# A Nanobody on the Surface of Sulfide:Quinone Oxidoreductase

The surface covered by this nanobody, on sulfide:quinone oxidoreductase from *Nitrosomonas*, combined helices, loops and a strand, with hydrophobic side chains lying among charged ones.

Target sequence: MSIVTTKLDEKLFITGQISVDDLAEIATAGYQSIICNRPDHEEGETQPTSLELEKAARILGINFIYLPIEVGPVSTRKIESFNKLLTELPGPILAFCNTGNRARALYELN

Starting nanobody: EVQLVESGGGLVQPGGSLRLSCAASGRTSSDDAMGWYRQAPGKGRELVAGILLSGDLTGYADSVKGRFTISRDNAKNTLYLQMNSLRPEDTAVYYCAFIVRIPSGSYYRIYFYWGQGTLVTVSS

Backbone model:
């Protein structure tokens, strides 16, 4: 796999920004679900939108969920939504933002 | 159990055409998907084109749009990739994939089955 992932537990892995071209490797590595924690338009035209990534994921059969987390304090509702996804989604799960740090922070606030 | 047999690879000059075939057996469901992937030397495996077996959606990598066409013969359970206007950058081992999609609550569990690959070399 050319993208760098970090394992947080048996079900959850994190990474930085992915592209449409990364999705095939993500699928072949055995990931069942992707959580996009990066808000659209955070880095202009170099950032793929969640819609572009979702379309590619649908063709690959991967579950794709957009749960954007802004930089800064995270609301209780976002933490609850993230935890619900971790329970409901088939794993392994790959969560990403720009660097992975927001996804890690969500996991650690549990 | 899904079995996949690819064929149609070979050596072709830039600007040429090839048609890849992938015969699938062992499973039929409209929930499933199939696709063509490729792996160039020293690179990861990337999606080239995919199709939902319901027929609702096809998709292509940006690098092949307008040049490659994915299609399926339902009667023969065979997936095709028509590759036109081939470039040296298209050189890779091409893999057929069958993607079993099983509903799991509001989501799907997915399982990939891969063919053995067929080499496409584009060189003068």
């Amino acid at each position: 796999m050319s993208i760098v992932t970090t394992k947080l537990d048996e079900k959850l892995f994190i990474t930085g920004q992915i592209s449409v071209d990364d999705l095939a490797e993500i699928a072949t590595a055995g990931y069942q679900s992707i959580i996009c924690n990066r808000p659209d338009h955070e880095e202009g035209e170099t950032q793929p939108t969640s819609l572009e990534l979702e379309k590619a994921a649908r063709i690959l059969g991967i579950n794709f969920i957009y749960l954007p987390i802004e930089v800064g304090p995270v609301s209780t509702r976002k933490i609850e939504s993230f935890n619900k996804l971790l329970t409901e989604l088939p794993g392994p799960i790959l969560a990403f933002c720009n660097t992975g740090n927001r996804a890690r922070a969500l996991y650690e606030l549990n | 159990e899904v079995q996949l047999v690819e064929s149609g690879g070979g050596l072709v000059q830039p600007g040429g055409s090839l048609r890849l075939s992938c015969a699938a057996s062992g499973r039929t469901s409209s929930d499933d998907a199939m696709g063509w992937y490729r792996q160039a030397p020293g690179k990861g495996r990337e999606l080239v084109a995919g199709i939902l077996l319901s027929g609702d959606l096809t998709g292509y990598a940006d690098s092949v749009k307008g040049r490659f066409t994915i299609s399926r013969d339902n009667a023969k359970n065979t997936l095709y990739l028509q590759m036109n206007s081939l470039r040296p950058e298209d050189t890779a081992v091409y893999y057929c994939a069958f993607i079993v999609r099983i509903p799991s609550g509001s989501y799907y569990r997915i399982y990939f089955y891969w063919g053995q690959g067929t080499l496409v070399t584009v060189s003068s």

All structures were modelled, so every effect on binding is a prediction rather than a measurement.

Initially, the binder's framework residues Tyr37 and Leu47 rested against target Leu60, its CDR2 loop met Arg58 and Ile59, and its CDR3 loop reached across Gln32, Gly61, Asn63 and Pro90. Each trial altered the best design so far, and mutations were carried forward only where stated.

## Trial 1: Tyr108Ile

Tyr108Ile made the nanobody less likely to bind, by the model. This CDR3 tyrosine had formed a backbone hydrogen bond with target Asn63, and the variant could not be placed reliably. Isoleucine has the same backbone groups, so that bond alone does not explain the loss.

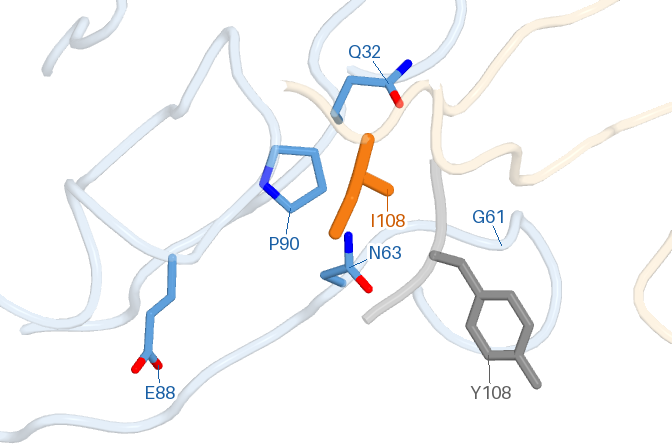
Tyr108Ile overlaid on the earlier pose near target Asn63 and Pro90, with the old side chain gray, the new orange and target residues blue. Here and below, any dashes link polar atoms that lie close in one sampled model; only those that persist from model to model count as bonds in the text.

## Trial 2: Thr58Ser

Thr58Ser left the predicted likelihood of binding about unchanged. Both side chains in CDR2 only grazed target Ile59, suggesting that threonine's methyl group contributed little. Elsewhere, binder Ile99 lost contact with target Leu60.

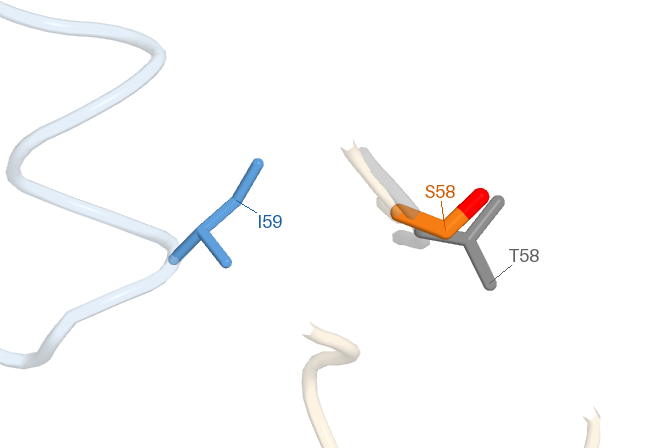
Thr58Ser beside target Ile59.

## Trial 3: Gly50Ser/Tyr107Arg

With Gly50Ser/Tyr107Arg, the model judged binding less likely. Binder Gly50 in CDR2 had brushed target Ile59, while Tyr107 in CDR3 lay against Asn63, Ile65, Glu88, Leu89 and Pro90. A charged arginine may suit that partly hydrophobic patch poorly, but the new pose was uncertain and either mutation could be responsible.

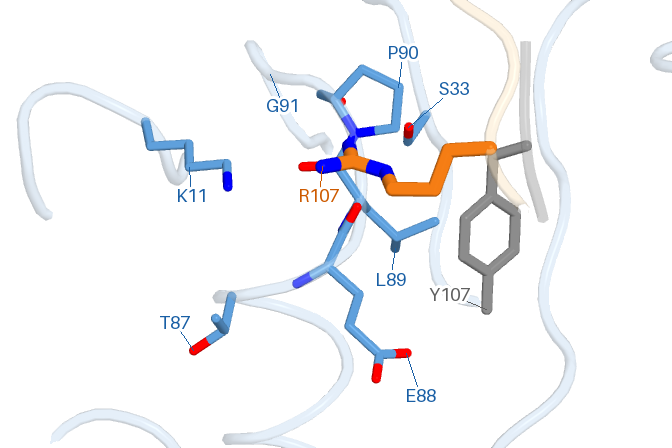
Tyr107Arg overlaid on the earlier pose near target Glu88, Leu89 and Pro90.

## Trial 4: Arg101Gly/Arg109Phe

The Arg101Gly/Arg109Phe variant was predicted to be less likely to bind. In CDR3, Arg101 had touched target Gly61, and Arg109 had rested on Pro90 while hydrogen bonding to the Gly91 backbone. Glycine offers no side chain and phenylalanine's ring cannot donate that bond, which may explain why no dependable pose emerged.

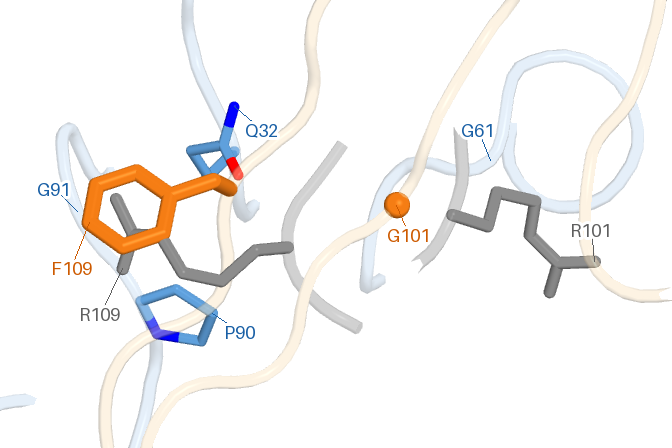
Arg101Gly/Arg109Phe overlaid on the earlier pose near target Gly61, Pro90 and Gly91.

## Trial 5: Gly50His/Arg101Leu

Binding became less likely in the model after Gly50His/Arg101Leu. The pair put a ring where the binder's glycine had skimmed target Ile59, and removed the charge beside target Gly61. Crowding is plausible, although the variant's placement was too uncertain to tell.

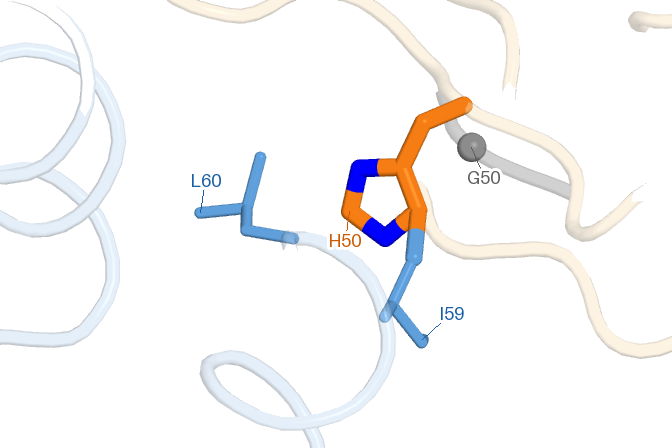
Gly50His beside target Ile59 and Leu60.

## Trial 6: Ile99Leu/Tyr108Glu

Ile99Leu/Tyr108Glu was, by the model, about as likely to bind as the starting design. In CDR3, Ile99 had contacted target Leu60, and Tyr108 had made its backbone bond to Asn63. The variant lacked a trustworthy pose, so this was weak evidence that either position tolerated change.

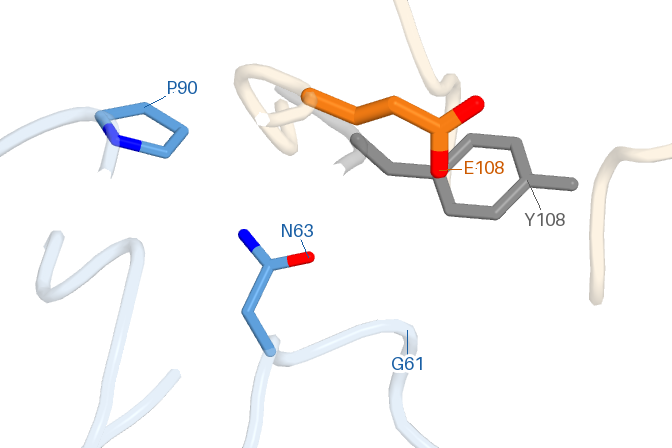
Tyr108Glu overlaid on the earlier pose near target Gly61, Asn63 and Pro90.

## Trial 7: Ala33Asn/Ile51Leu

The model rated Ala33Asn/Ile51Leu less likely to bind. Ala33 in CDR1 and Ile51 in CDR2 had both made glancing contact with target Ile59. A polar amide may be unwelcome beside that hydrocarbon side chain, but the new contacts could not be established.

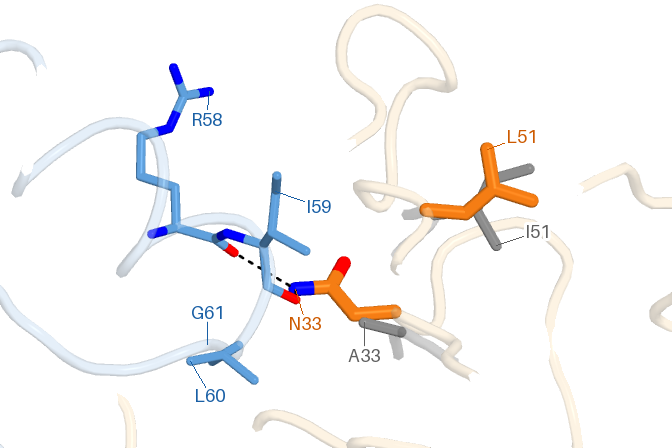
Ala33Asn/Ile51Leu near target Arg58, Ile59 and Leu60.

## Trial 8: Ile110Pro/Phe112Lys

Ile110Pro/Phe112Lys lowered the computed likelihood of binding. In CDR3, Ile110 had lain against target Gln32, Gly61 and Ile62, with a backbone hydrogen bond to Gln32, while Phe112 covered Ala27. Proline constrains the backbone and lacks an amide hydrogen, and lysine replaces an aromatic face with charge. Either could account for the unresolved pose.

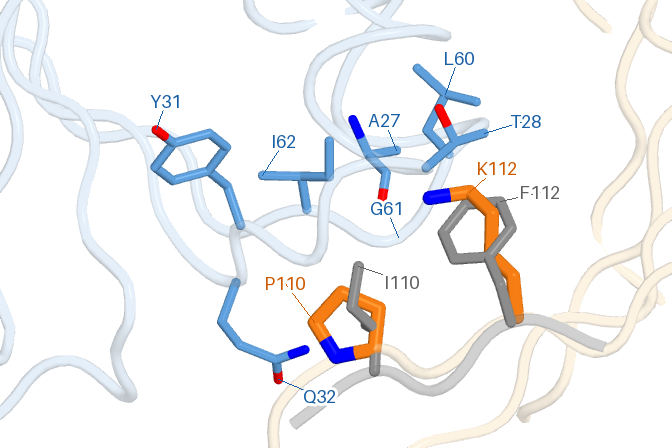
Ile110Pro/Phe112Lys overlaid on the earlier pose near target Ala27, Gln32 and Gly61.

## Trial 9: Ile51Val/Tyr111Arg

Ile51Val/Tyr111Arg made the nanobody more likely to bind, by the model, and became the best design so far. Binder residue 51 still only grazed target Ile59, and residue 111 in CDR3 had no consistent target contact before or after.

The pose shifted, however. Binder Asp31 gained a backbone hydrogen bond to target Arg58, Tyr37 bonded to the Ile59 backbone, and Leu52 met Lys55. Tyr37 left target Ala24 and Leu60, and Ile99 also left Leu60. The benefit was probably indirect, and cannot be assigned to either mutation.

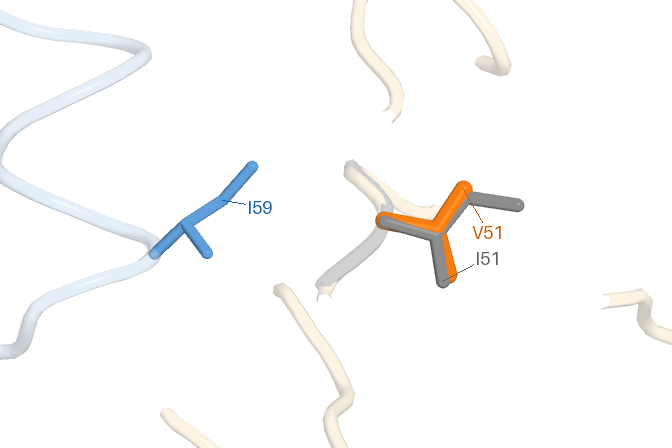
Ile51Val beside target Ile59, with the old binder overlaid on the new pose.

## Trial 10: Ser106Phe/Tyr107Glu

After Ser106Phe/Tyr107Glu, predicted binding was far less likely. In CDR3, Ser106 had lightly touched target Glu88, while Tyr107 sat against Ile65, Leu85 and Glu88. No reliable pose remained. Glutamate may have sacrificed hydrophobic contact and repelled Glu88, though the bulky phenylalanine could also have contributed.

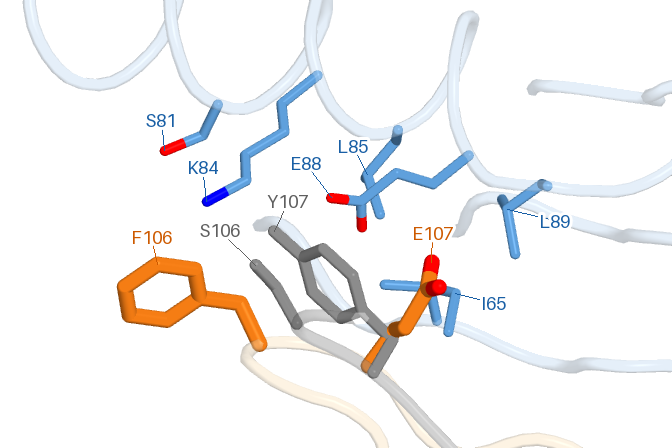
Ser106Phe/Tyr107Glu overlaid on the earlier pose near target Ile65, Leu85 and Glu88.

## Trial 11: Gly50Ile/Ile110His

The model found Gly50Ile/Ile110His much less likely to bind. Binder Gly50 had bordered target Ile59, and Ile110 had contacted Gly61 and Asn63, with a backbone bond to the latter. Added bulk at 50 or polarity at 110 may have spoiled the fit, but the new arrangement was uncertain.

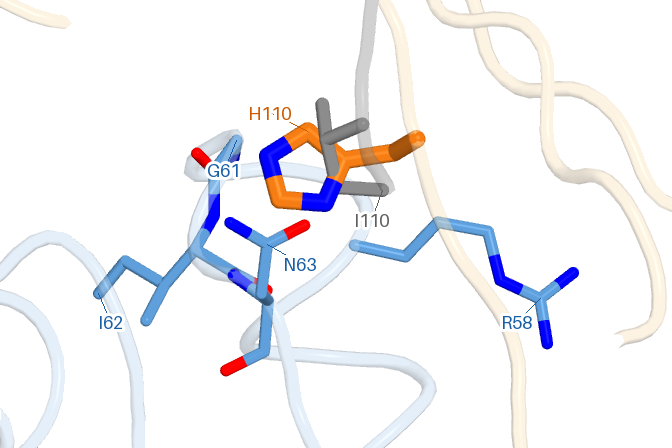
Ile110His overlaid on the earlier pose near target Arg58, Gly61 and Asn63.

## Trial 12: Leu57Tyr

Leu57Tyr alone made binding far more likely in the model, and was carried forward. Like leucine, the CDR2 tyrosine lay against Lys55, Ala56 and Ile59 on a target helix. Its broader ring probably covered that surface better, with a hydroxyl suited to the solvent edge. Elsewhere, binder Asp31 gained a salt bridge to target Arg58 and Tyr107 reached Asn63, while Leu52 lost contact with Ile59.

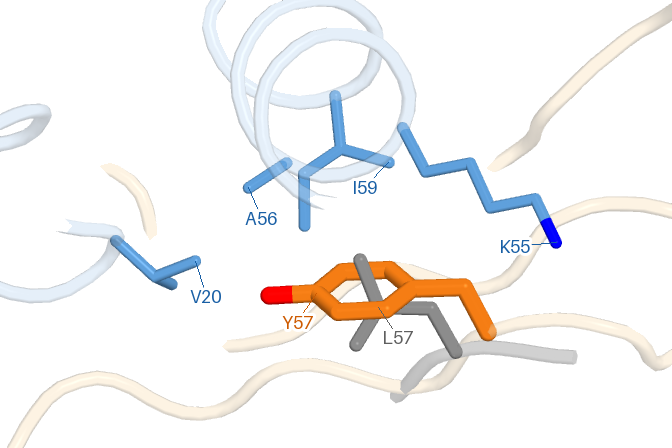
Leu57Tyr near target Val20, Lys55, Ala56 and Ile59.

## Trial 13: Ser106Glu/Ile110Leu

Compared with the best design so far, Ser106Glu/Ile110Leu was less likely to bind, by the model. Binder Ser106 had rested against target Lys84 and hydrogen bonded to Glu88 through backbone and side chain. Glutamate merely brushed Lys84, perhaps repelled by Glu88. Binder Leu110 kept the backbone bond to target Asn63 but traded packing there for Ile62, and Tyr107 also lost its Asn63 contact.

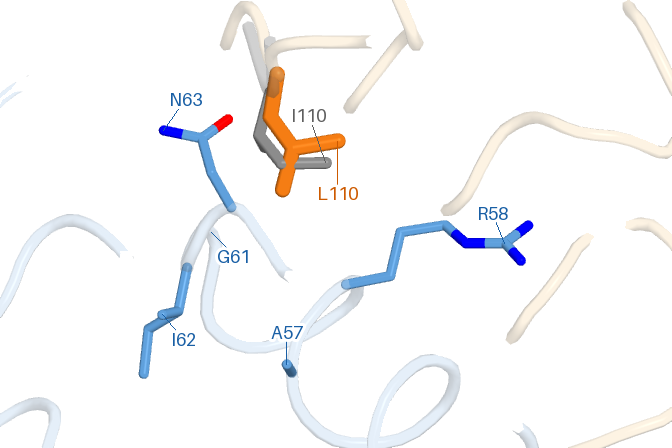
Ile110Leu near target Arg58, Gly61, Ile62 and Asn63.

## Trial 14: Gly50Leu/Phe112Leu

The predicted likelihood of binding fell sharply with Gly50Leu/Phe112Leu. Binder Leu50 still scarcely reached target Ile59, while residue 112 left Gly61 for faint contacts with Ala27 and Thr28. The nanobody shifted, regaining some original CDR3 contacts but losing the bonds from Asp31 to target Arg58 and from Tyr37 to the Ile59 backbone. Those polar anchors were probably worth more than their replacements.

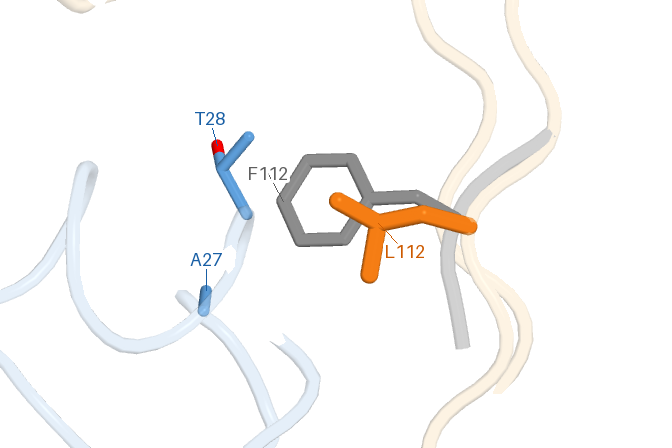
Phe112Leu near target Ala27 and Thr28, with the old binder overlaid on the new pose.

## Trial 15: Ile99Trp/Phe112Ser

Ile99Trp/Phe112Ser gave a design the model considered less likely to bind. Binder Ile99 had only skimmed target Arg58 and Ile59, whereas tryptophan covered Ile59, Leu60 and Gly61. Ser112 lost phenylalanine's contact with Gly61. Although binder Tyr37 and Tyr107 gained contacts, Asp31 lost its salt bridge to target Arg58, and Ser106 its hydrogen bonds to Glu88. The extra packing apparently did not compensate.

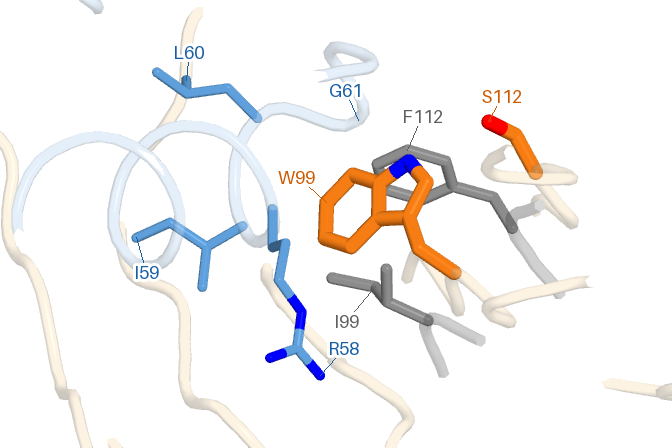
Ile99Trp/Phe112Ser near target Ile59, Leu60 and Gly61.

## Trial 16: Val100Arg/Ser106Val

With Val100Arg/Ser106Val, the nanobody was more likely to bind, by the model, and both mutations were kept. Residue 100 in CDR3 had no persistent target contact in either form. Val106 gave up serine's hydrogen bonds but nestled against target Lys84, Leu85 and Glu88, suggesting that the leucine and its neighbours' hydrocarbon stems suited a small nonpolar group.

The backbone bond to target Asn63 passed from binder Ile110 to Tyr108. Binder Asp56 lost its salt bridge to Lys55, Tyr107 left Ile65, and Asp62 approached the like-charged target Asp21. Neither mutation was tested alone.

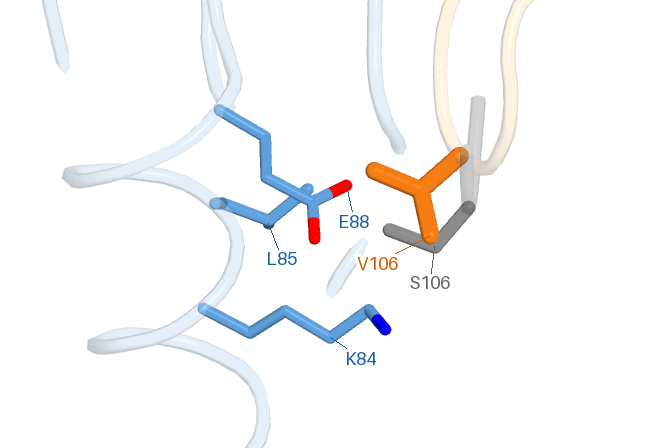
Ser106Val beside target Lys84, Leu85 and Glu88.

## Trial 17: Gly50Ala/Asp56Asn

Gly50Ala/Asp56Asn reduced the modelled likelihood of binding. In CDR2, alanine made fuller contact with target Ile59 than glycine had, while asparagine retained little of aspartate's contact with Lys55. Binder Leu47 and Ile99 lost Ile59, and Arg101 lost a salt bridge to target Glu54. Even a methyl group may have displaced its neighbours, though removing the negative charge beside Lys55 could also explain the result.

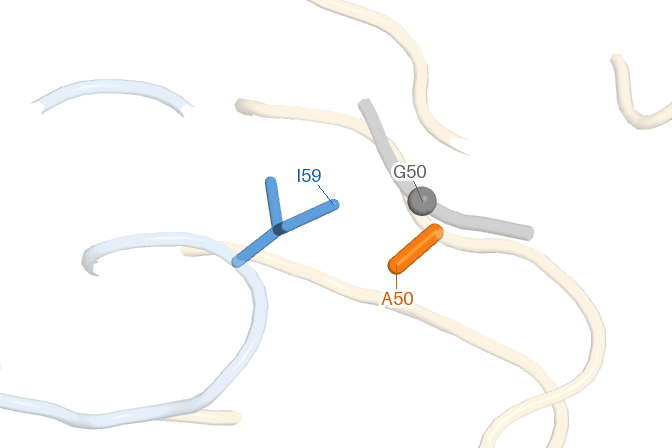
Gly50Ala beside target Ile59.

## The final design: Ile51Val/Leu57Tyr/Val100Arg/Ser106Val/Tyr111Arg

The best design overall came from trial 16. By the model, it was far more likely to bind than the start, and its interface was predicted with confidence.

Final sequence: EVQLVESGGGLVQPGGSLRLSCAASGRTSSDDAMGWYRQAPGKGRELVAGVLLSGDYTGYADSVKGRFTISRDNAKNTLYLQMNSLRPEDTAVYYCAFIRRIPSGVYYRIRFYWGQGTLVTVSS

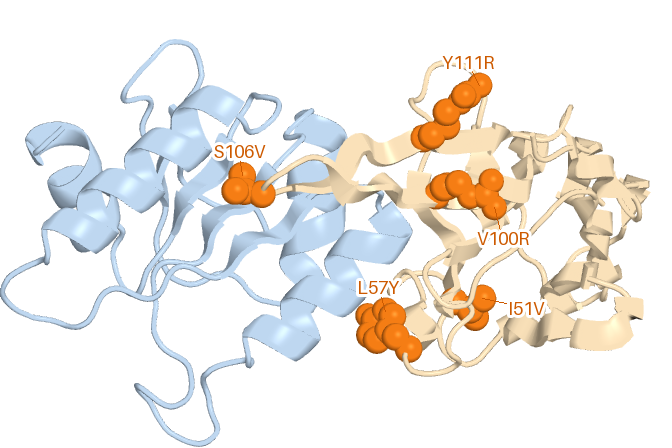
The final complex, with the target pale blue, the binder pale orange and side chains that differ from the start as orange spheres.

## What this target wants from a binder

The predictions favored enclosing target Ile59 with binder Ala33, Leu47, Leu52, Tyr57 and Ile99. Tyrosine at 57 gave the only gain traceable to a single mutation. Polar anchors surrounded this hydrophobic centre: binder Asp31 paired with target Arg58, Arg101 with Glu54, and Tyr37 with the Ile59 backbone.

In CDR3, the favored arrangement had a compact nonpolar residue at 106 against target Leu85, an aromatic ring at 107 against Leu89 and Pro90, a backbone bond to Asn63, and hydrophobic Ile110 and Phe112 over Gly61. Binder Val51, Arg100 and Arg111 accompanied predicted gains without firm contacts of their own.

The predictions argued against acidic residues at binder positions 106 and 107 near target Glu88, any enlargement of binder Gly50, and the tested replacements of Arg101, Tyr107, Ile110 and Phe112. These cautions all came from paired mutations, so individual blame remained uncertain.